# A nanobody against acyl carrier protein

The target is acyl carrier protein, a small acidic protein that carries growing acyl chains between enzymes. The site spans helices and loops, mixing acidic side chains with an arginine and several hydrophobic residues.

Target sequence: MNHEDARKAAQAAIRQVAPEVEPEDLEGSARLRQDLELDSLDFLRLVETIARSTGVEIPERDYPAVATVRGLITYLADHG

Starting nanobody (VHH): QVQLVESGGGMVQPGGSLRLSCAASGFTLSSYTMHWVRRAPGKGPEWVSTIRRRGGSIYYADSVKGRFTISRDNAKNTLYLQMNSLKPEDTALYYCAKEGDNEYFTGEGDFYWGQGTQVTVSS

This is the structural model for those sequences.
């Protein structure tokens, strides 16, 4: 999918899993665990939500690539 | 140095109660999501309960809902699991687990574990 669609999908999935996250907190450099404060349960739900909404599955071996908002967007753009 | 020490296990009859404690040191317990996990003989780990740092949301596995209660005492830096109406299938080694702080998510490597406390439920 194109980068803008990937960005919208990533941000929507993050907000669904962690509705307390504000739009201004979704900067590309924001780290999912440290800055957005997702825990392991939240991350699993995020991966599941993305698979459901976009069809893009993120295998465990690729988790290092999706540590930030930008990393997640890039991953969806490349695989979606 | 992160350390988790579980205690409060023992032998009880079916229908009995136990309260497990997890004394934490090396970190502030309320700043992290904490879990209880159990391992029955010959089986892999089974998630039991979670208390999240964000908003203090609490979750239970279906097999323990209504019988188990997770809580924490921030002044004592201690996590608890109150277990009521115990059944033989609750027999397991119970661990408390601290959510990790790895830069990215790695699955099982995302947790710090204690050594566990044994709970045995039998007649």
């Amino acid at each position: 999918m194109n980068h803008e669609d990937a960005r919208k999908a990533a941000q929507a999935a993050i907000r669904q899993v962690a509705p307390e996250v504000e739009p201004e907190d979704l900067e590309g450099s924001a780290r999912l665990r440290q800055d957005l404060e997702l825990d392991s349960l939240d991350f699993l739900r995020l991966v599941e939500t993305i698979a459901r909404s976009t069809g893009v599955e993120i295998p465990e071996r690729d988790y290092p690539a999706v540590a930030t908002v930008r990393g997640l967007i890039t991953y969806l753009a490349d695989h979606g | 140095q992160v350390q988790l020490v579980e205690s409060g296990g023992g032998m009880v009859q079916p229908g009995g109660s136990l309260r497990l404690s997890c004394a934490a040191s090396g970190f502030t317990l309320s700043s992290y999501t904490m879990h209880w996990v159990r391992r029955a003989p010959g089986k892999g780990p089974e998630w039991v309960s979670t208390i999240r740092r964000r908003g203090g949301s609490i979750y239970y596995a279906d097999s323990v809902k209504g019988r188990f209660t997770i809580s924490r005492d921030n002044a004592k830096n201690t996590l608890y699991l109150q277990m009521n109406s115990l059944k033989p299938e609750d027999t397991a080694l119970y661990y408390c687990a601290k959510e990790g702080d790895n830069e990215y998510f790695t699955g099982e490597g995302d947790f710090y574990w204690g050594q566990g406390t044994q709970v045995t439920v039998s007649s």

All structures and binding effects here are predicted by computation, with none measured in a laboratory. Numbering runs sequentially along each chain and follows no antibody scheme. Each variant makes substitutions in the incumbent, the best binder so far.

At the start, the binder's CDR1 and CDR2 loops face target Glu20, Glu37, Asp39 and Asp42, while CDR3 gathers around target Arg33 and Ser40.

## CDR3 and its neighbors

Problem: What do G100A and F105L do together in CDR3?

Solution: The variant comes out behind in the prediction. In the incumbent, the Gly100 backbone hydrogen-bonds to target Arg33, and binder Phe105 rests against target Arg33, Leu38, Asp39, Ser40 and Phe43. The variant cannot be placed reliably. Leucine may cover this patch less well than a flat ring, though the alanine could also be responsible.

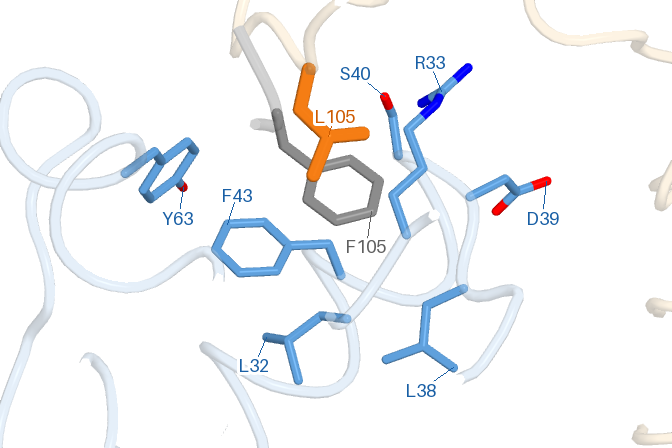
F105L is shown with the old side chain gray, the new one orange and target residues, including Arg33, Leu38 and Phe43, blue. Throughout, dashed lines are the polar contacts of just the one model drawn; the text counts only contacts that most of the models share.

Problem: How does the CDR3 pair F105M and T106K fare?

Solution: It is predicted to diminish binding. Flexible methionine replaces the binder's Phe105 ring, and lysine replaces a threonine that only grazes target Glu60. A positive charge near that acid looks reasonable, but no dependable structure emerges to show them pairing.

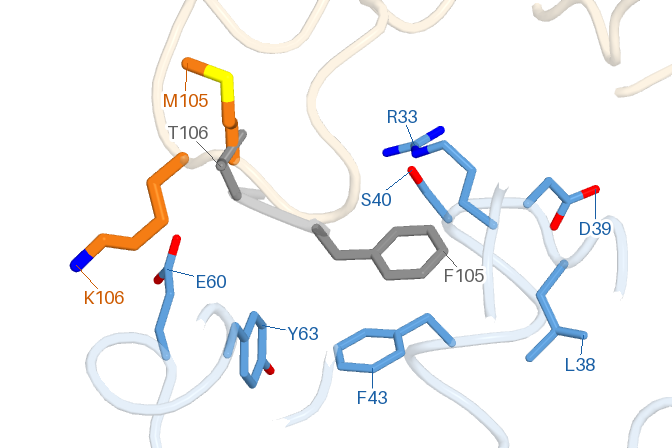
F105M and T106K are laid onto the incumbent's pose near target Arg33, Phe43 and Glu60.

Problem: What follows from R53K in CDR2 with Y104V in CDR3?

Solution: Predicted binding diminishes. Binder Arg53 lies against target Glu37 and forms a salt bridge with it, while binder Tyr104 leans on target Pro64. Lysine keeps the charge without arginine's broad tip, and valine has less reach than tyrosine. Either could matter, since the new contacts are uncertain.

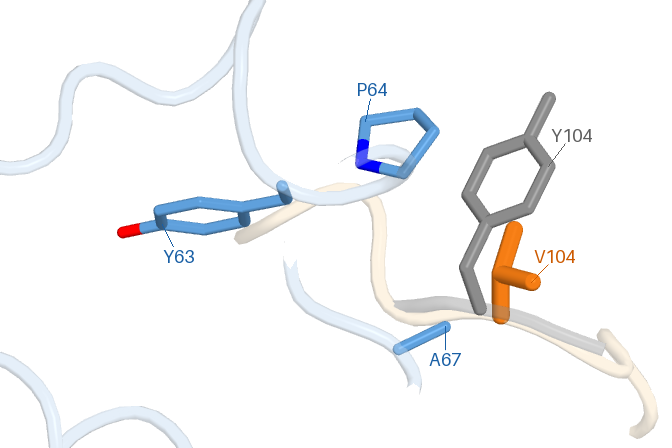
Y104V appears beside target Tyr63, Pro64 and Ala67.

Problem: What if two CDR3 glycines gain side chains, through G100Q and G107S?

Solution: The prediction puts this variant behind, with no trustworthy placement. Before the change, binder Gly100 bonds through its backbone to target Arg33, and binder Gly107 brushes target Glu60. Glycine allows turns that other residues resist, so either substitution may distort the loop.

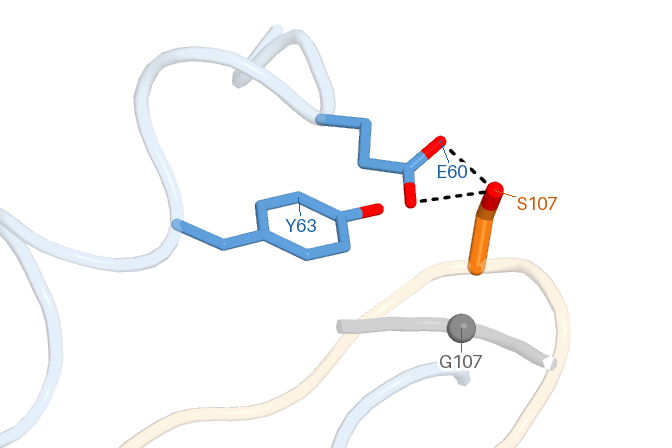
G107S is drawn with target Glu60 and Tyr63.

## Around target Asp39 and Arg33

Problem: What is the effect of T33S in CDR1 with R52S in CDR2?

Solution: The pair is predicted to boost binding, and both substitutions enter the incumbent. Binder Ser33 keeps threonine's packing against target Asp39 and adds a hydrogen bond to it. Binder Ser52 gives up arginine's salt bridges to target Asp39 and Asp42 and hardly reaches Asp39.

Elsewhere, binder Arg54 gains a hydrogen bond to the backbone of target Glu37, binder Tyr59 settles against target Leu41, and binder Asp110 loses its hydrogen bond to target Ser40. Smaller side chains may let the surfaces fit together better, outweighing the lost charge pairs.

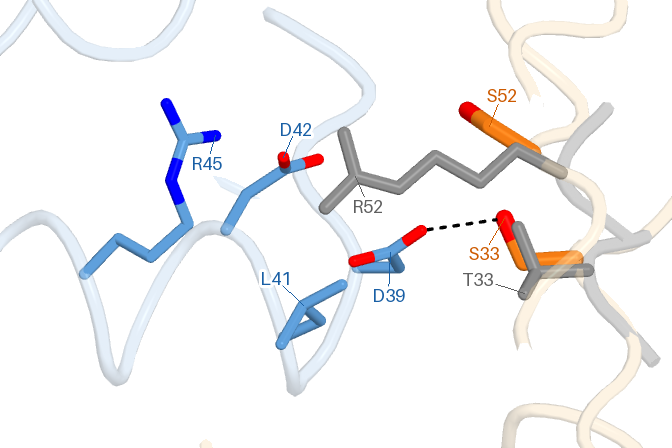
R52S and T33S are shown near target Asp39, Leu41, Asp42 and Arg45.

Problem: What does G100Q do alone?

Solution: It comes out behind the new incumbent in the prediction. The complex is too uncertain to tell whether the backbone bond to target Arg33 survives. This time the cost belongs to glutamine, suggesting that binder position 100 needs glycine's small size or backbone freedom.

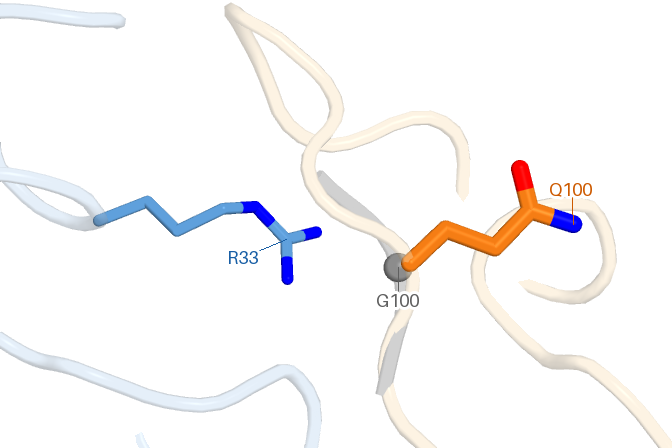
G100Q appears next to target Arg33.

Problem: How does CDR3 respond to G107P with G109E?

Solution: Predicted binding diminishes sharply. In the incumbent, Gly107 skims target Glu60 and Tyr63, while binder Gly109 has no lasting contact. The variant has no reliable bound arrangement. With so little direct contact to lose, altered loop shape or added charge is a plausible cause.

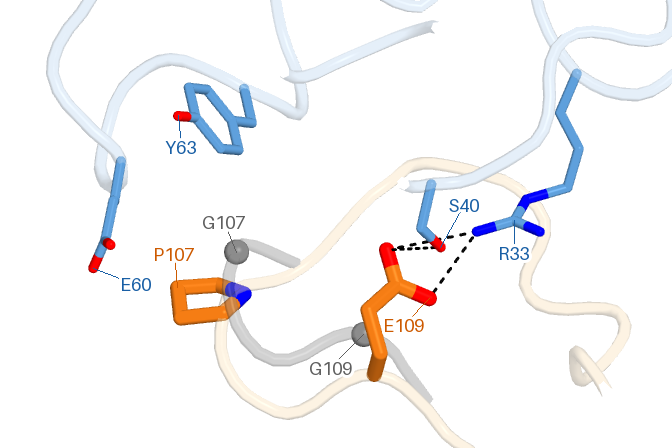
G107P and G109E are drawn with target Arg33, Ser40, Glu60 and Tyr63.

Problem: Where do E99L and F105W, both in CDR3, leave the design?

Solution: It comes out far behind in the prediction. Binder Glu99, although close to the like charge of target Asp39, forms a salt bridge with target Arg33 and hydrogen-bonds to the side chain and backbone of target Ser40. Leucine's side chain can make none of these bonds. Tryptophan may also crowd the patch under binder Phe105, which now includes target Leu32. No credible structure separates these explanations.

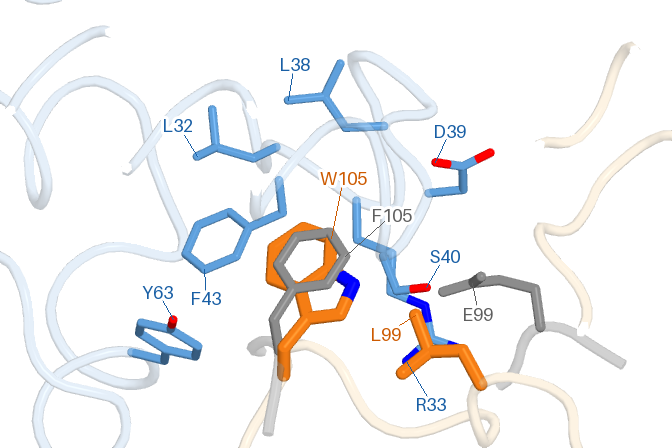
F105W and E99L are shown among target Leu32, Arg33, Asp39, Ser40 and Phe43.

Problem: What comes of placing two tyrosines in CDR3, with G100Y and N102Y?

Solution: They are predicted to diminish binding greatly. Binder Gly100 and Asn102 both hold target Arg33 through backbone hydrogen bonds, which depend on the path of the loop. Bulky rings may divert that path, although the variant's contacts remain unresolved.

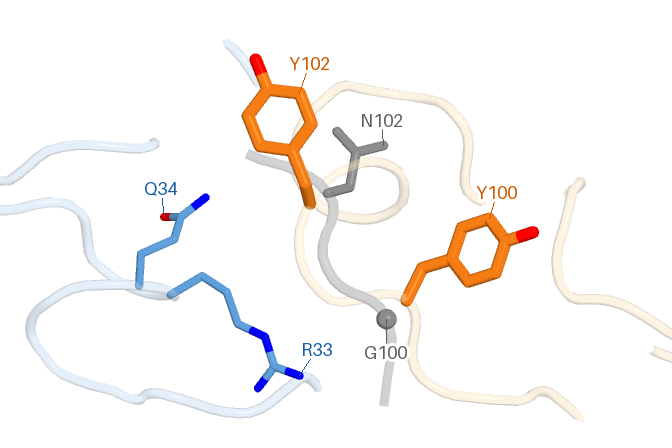
N102Y and G100Y appear with target Arg33 and Gln34.

## CDR2 and the acidic patch

Problem: What happens with R54N in CDR2?

Solution: The variant falls behind in the prediction. Binder Arg54 forms salt bridges with target Glu20 and Asp42, lies against target Ala18 and Glu37, and bonds to the Glu37 backbone. Asparagine keeps no stable contact, probably because it lacks both the reach and the positive charge for this patch.

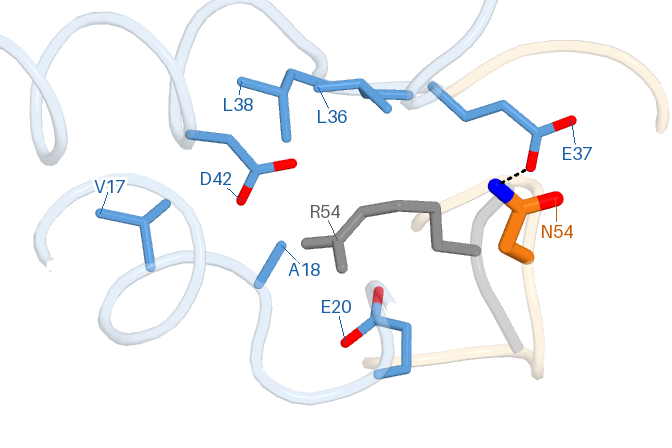
R54N is shown with target Ala18, Glu20, Glu37 and Asp42.

## The later stretch of CDR3

Problem: How does E108F, from an acid to an aromatic ring, affect the design?

Solution: It comes out ahead in the prediction and is carried forward. Neither residue touches the target consistently, but binder Tyr104 gains packing against target Tyr63. The benefit seems indirect, perhaps from a changed loop shape or less negative charge near an acidic target.

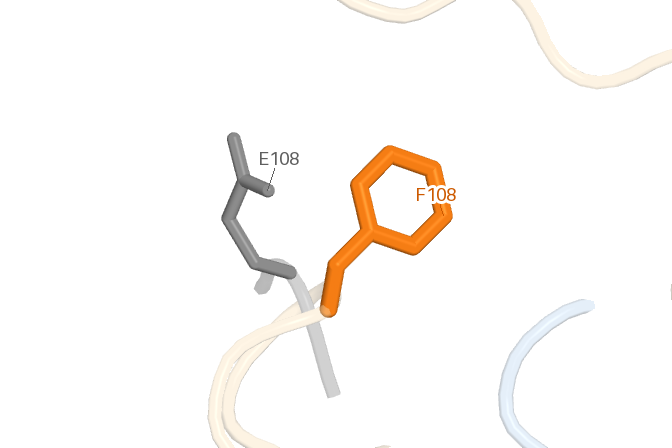
E108F is shown with no target residue close enough to draw.

Problem: What results from T106S with F111L?

Solution: Binding is predicted to diminish. Binder Thr106 grazes target Glu60, and serine only brushes Glu60 and Tyr63. Binder Phe111 sits against target Ser40, which leucine scarcely reaches. Binder His35 now meets target Asp39 and binder Trp47 meets target Ser40 and Leu44, but binder Thr50 leaves target Leu41. These shifts may not repay the lost ring packing, though neither substitution is isolated.

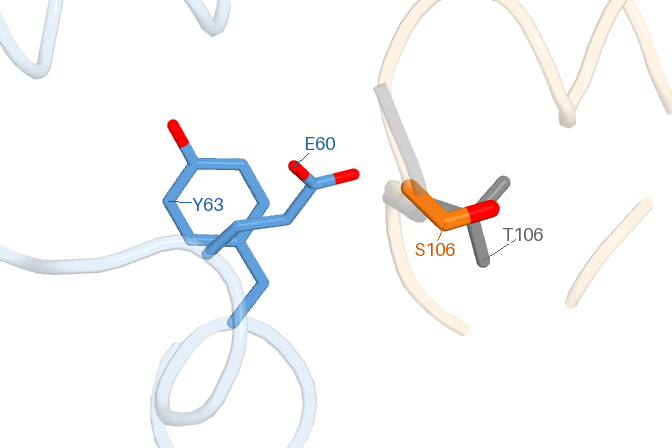
T106S appears near target Glu60 and Tyr63.

Problem: And if T106S is paired with G109E?

Solution: This variant comes out behind in the prediction. Binder position 106 loses its faint touch on target Glu60, and binder position 109 has no persistent contact before or after. The contacts do little to explain the result.

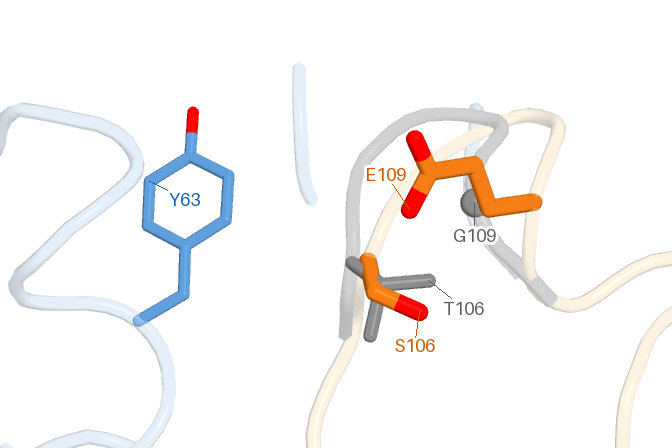
T106S and G109E are drawn with target Tyr63.

Problem: What does G107P do by itself?

Solution: It greatly diminishes predicted binding. Binder Gly107 lightly touches target Ser40 and Glu60, whereas the proline variant cannot be positioned with confidence. Proline restricts the backbone, and with these neighbors it may hold the loop in an unsuitable shape.

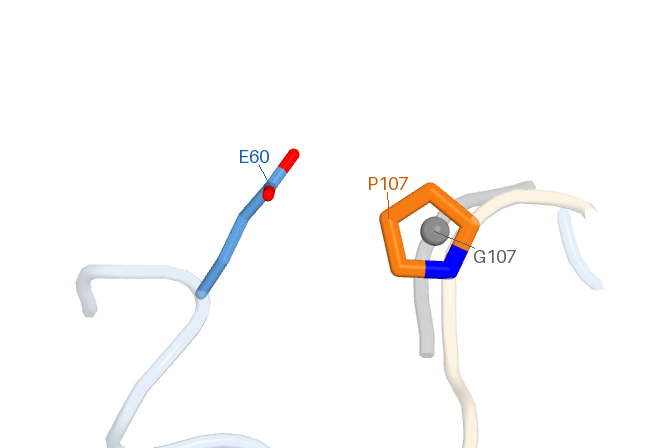
G107P is shown beside target Glu60.

## CDR1 and CDR3 across the site

Problem: What happens when S33T restores the original CDR1 residue?

Solution: The reversal comes out behind in the prediction. Both serine and threonine contact and hydrogen-bond to target Asp39 here, but binder Arg54 loses its packing against target Glu37. This isolates a preference for serine, perhaps because threonine's extra methyl group nudges the neighboring loop.

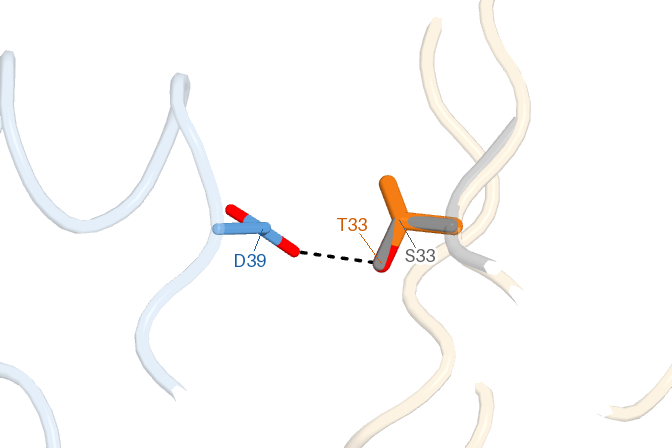
S33T appears with target Asp39.

Problem: How does S33T fare alongside E103D in CDR3?

Solution: The prediction places the pair far behind. Binder Thr33 retains the contacts with target Asp39, and binder Ser52 gains a hydrogen bond to it. Binder Asp103 keeps glutamate's backbone bond to target Gln34 and adds another hydrogen bond there. The larger loss than with S33T alone implicates E103D in this setting, but the contacts do not explain it.

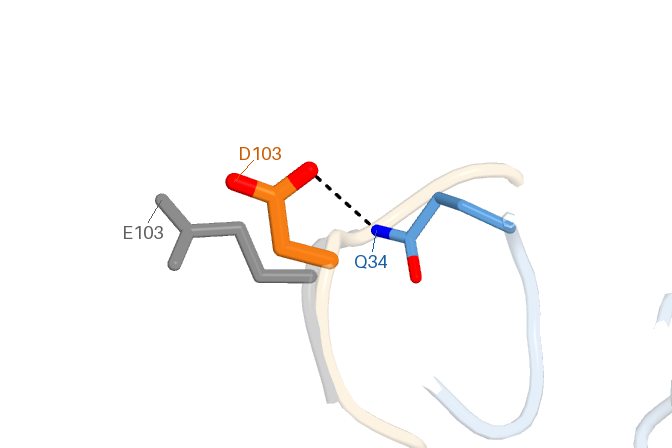
E103D is drawn next to target Gln34.

Problem: What do F105Y and D110S do in CDR3?

Solution: They are predicted to diminish binding by a wide margin. Binder Tyr105 keeps most of phenylalanine's packing, loses that on target Asp39, and hydrogen-bonds to the backbones of target Arg33 and Leu38. Binder Ser110 forfeits aspartate's salt bridge to target Arg33, and binder Tyr104 slips off target Tyr63. The missing salt bridge is a plausible cause, but the tyrosine may contribute.

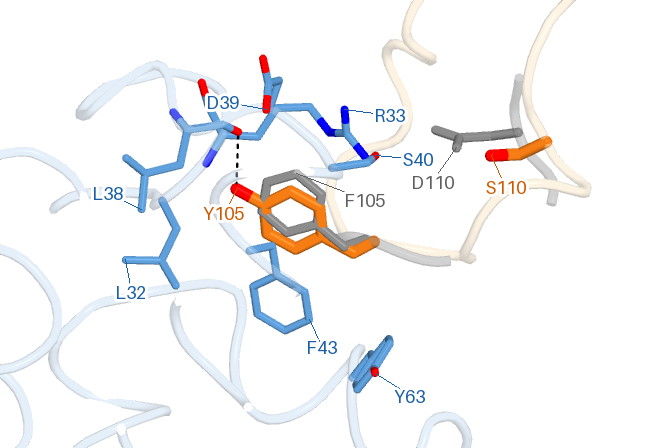
F105Y and D110S are shown among target Arg33, Leu38, Asp39, Ser40 and Phe43.

Problem: What do G107P and G109E do now that the binder carries Phe108?

Solution: They are predicted to boost binding, and the variant becomes the incumbent. Where glycine only skimmed target Ser40 and Glu60, binder Pro107 nestles against target Ser40, Leu44 and Tyr63. Binder Glu109 replaces a glycine with no regular contact and lies near target Glu60, a meeting of like charges that offers no obvious benefit.

The same pair fell far behind before E108F, and so did G107P alone after it. The three adjacent residues therefore seem to act together, perhaps shaping a turn that presents proline's nonpolar ring to the target.

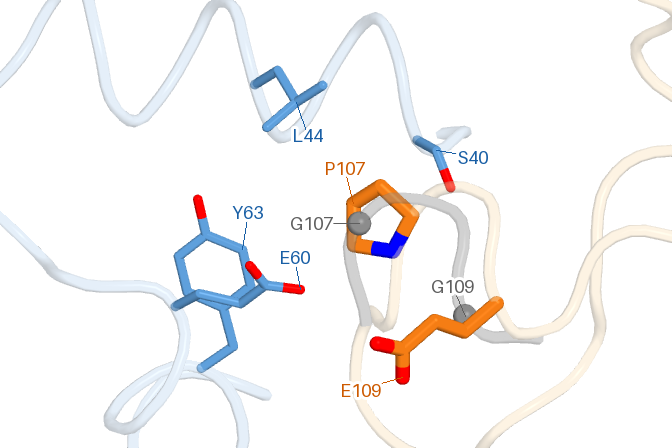
G107P and G109E appear with target Ser40, Leu44, Glu60 and Tyr63.

## The whole interface

The best design overall carries T33S, R52S, G107P, E108F and G109E. It comes out far ahead of the start in the prediction, and its interface is modelled with confidence.

Final sequence: QVQLVESGGGMVQPGGSLRLSCAASGFTLSSYSMHWVRRAPGKGPEWVSTISRRGGSIYYADSVKGRFTISRDNAKNTLYLQMNSLKPEDTALYYCAKEGDNEYFTPFEDFYWGQGTQVTVSS

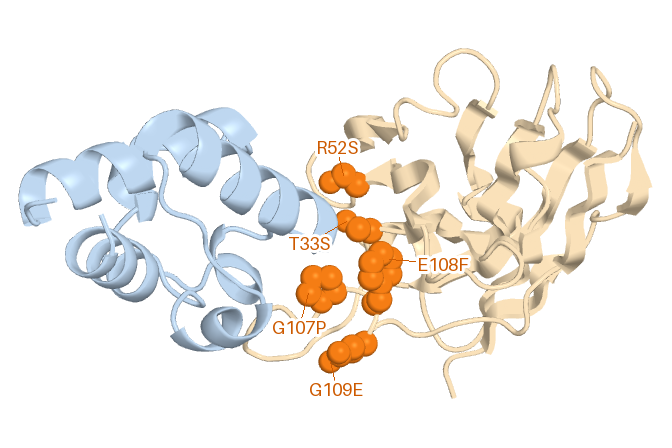
The final complex shows the target in pale blue and the binder in pale orange, with side chains that differ from the start as orange spheres.

The predictions favor a CDR3 that surrounds target Arg33, with acids at binder positions 99 and 110 and backbone bonds from binder Gly100 and Asn102. Beside them, binder Phe105 covers the patch around target Leu38 and Phe43, binder Tyr104 meets target Tyr63 and Pro64, and binder Phe111 meets target Ser40. Apart from Gly100, these were changed only in pairs, so their individual requirements are less certain. The binder's Pro107, Phe108 and Glu109 are favored as a unit.

On the acidic side, the predictions favor a small hydrogen-bonding serine at binder position 33 for target Asp39, accompanied by binder Ser52, and a long, positive arginine at binder position 54 for target Glu20 and Asp42. Binder Arg53 pairs with target Glu37, while binder Trp47, Thr50 and Tyr59 gather around target Leu41.

The predictions argue against adding a side chain at binder position 100, replacing Arg54 with a short neutral residue, or introducing Pro107 without its partners. Variants that remove the acids facing target Arg33 or replace the contacting CDR3 rings are also disfavored. Extra hydrogen bonds or salt bridges do not assure better predicted binding, so each substitution is best judged together with the loop around it.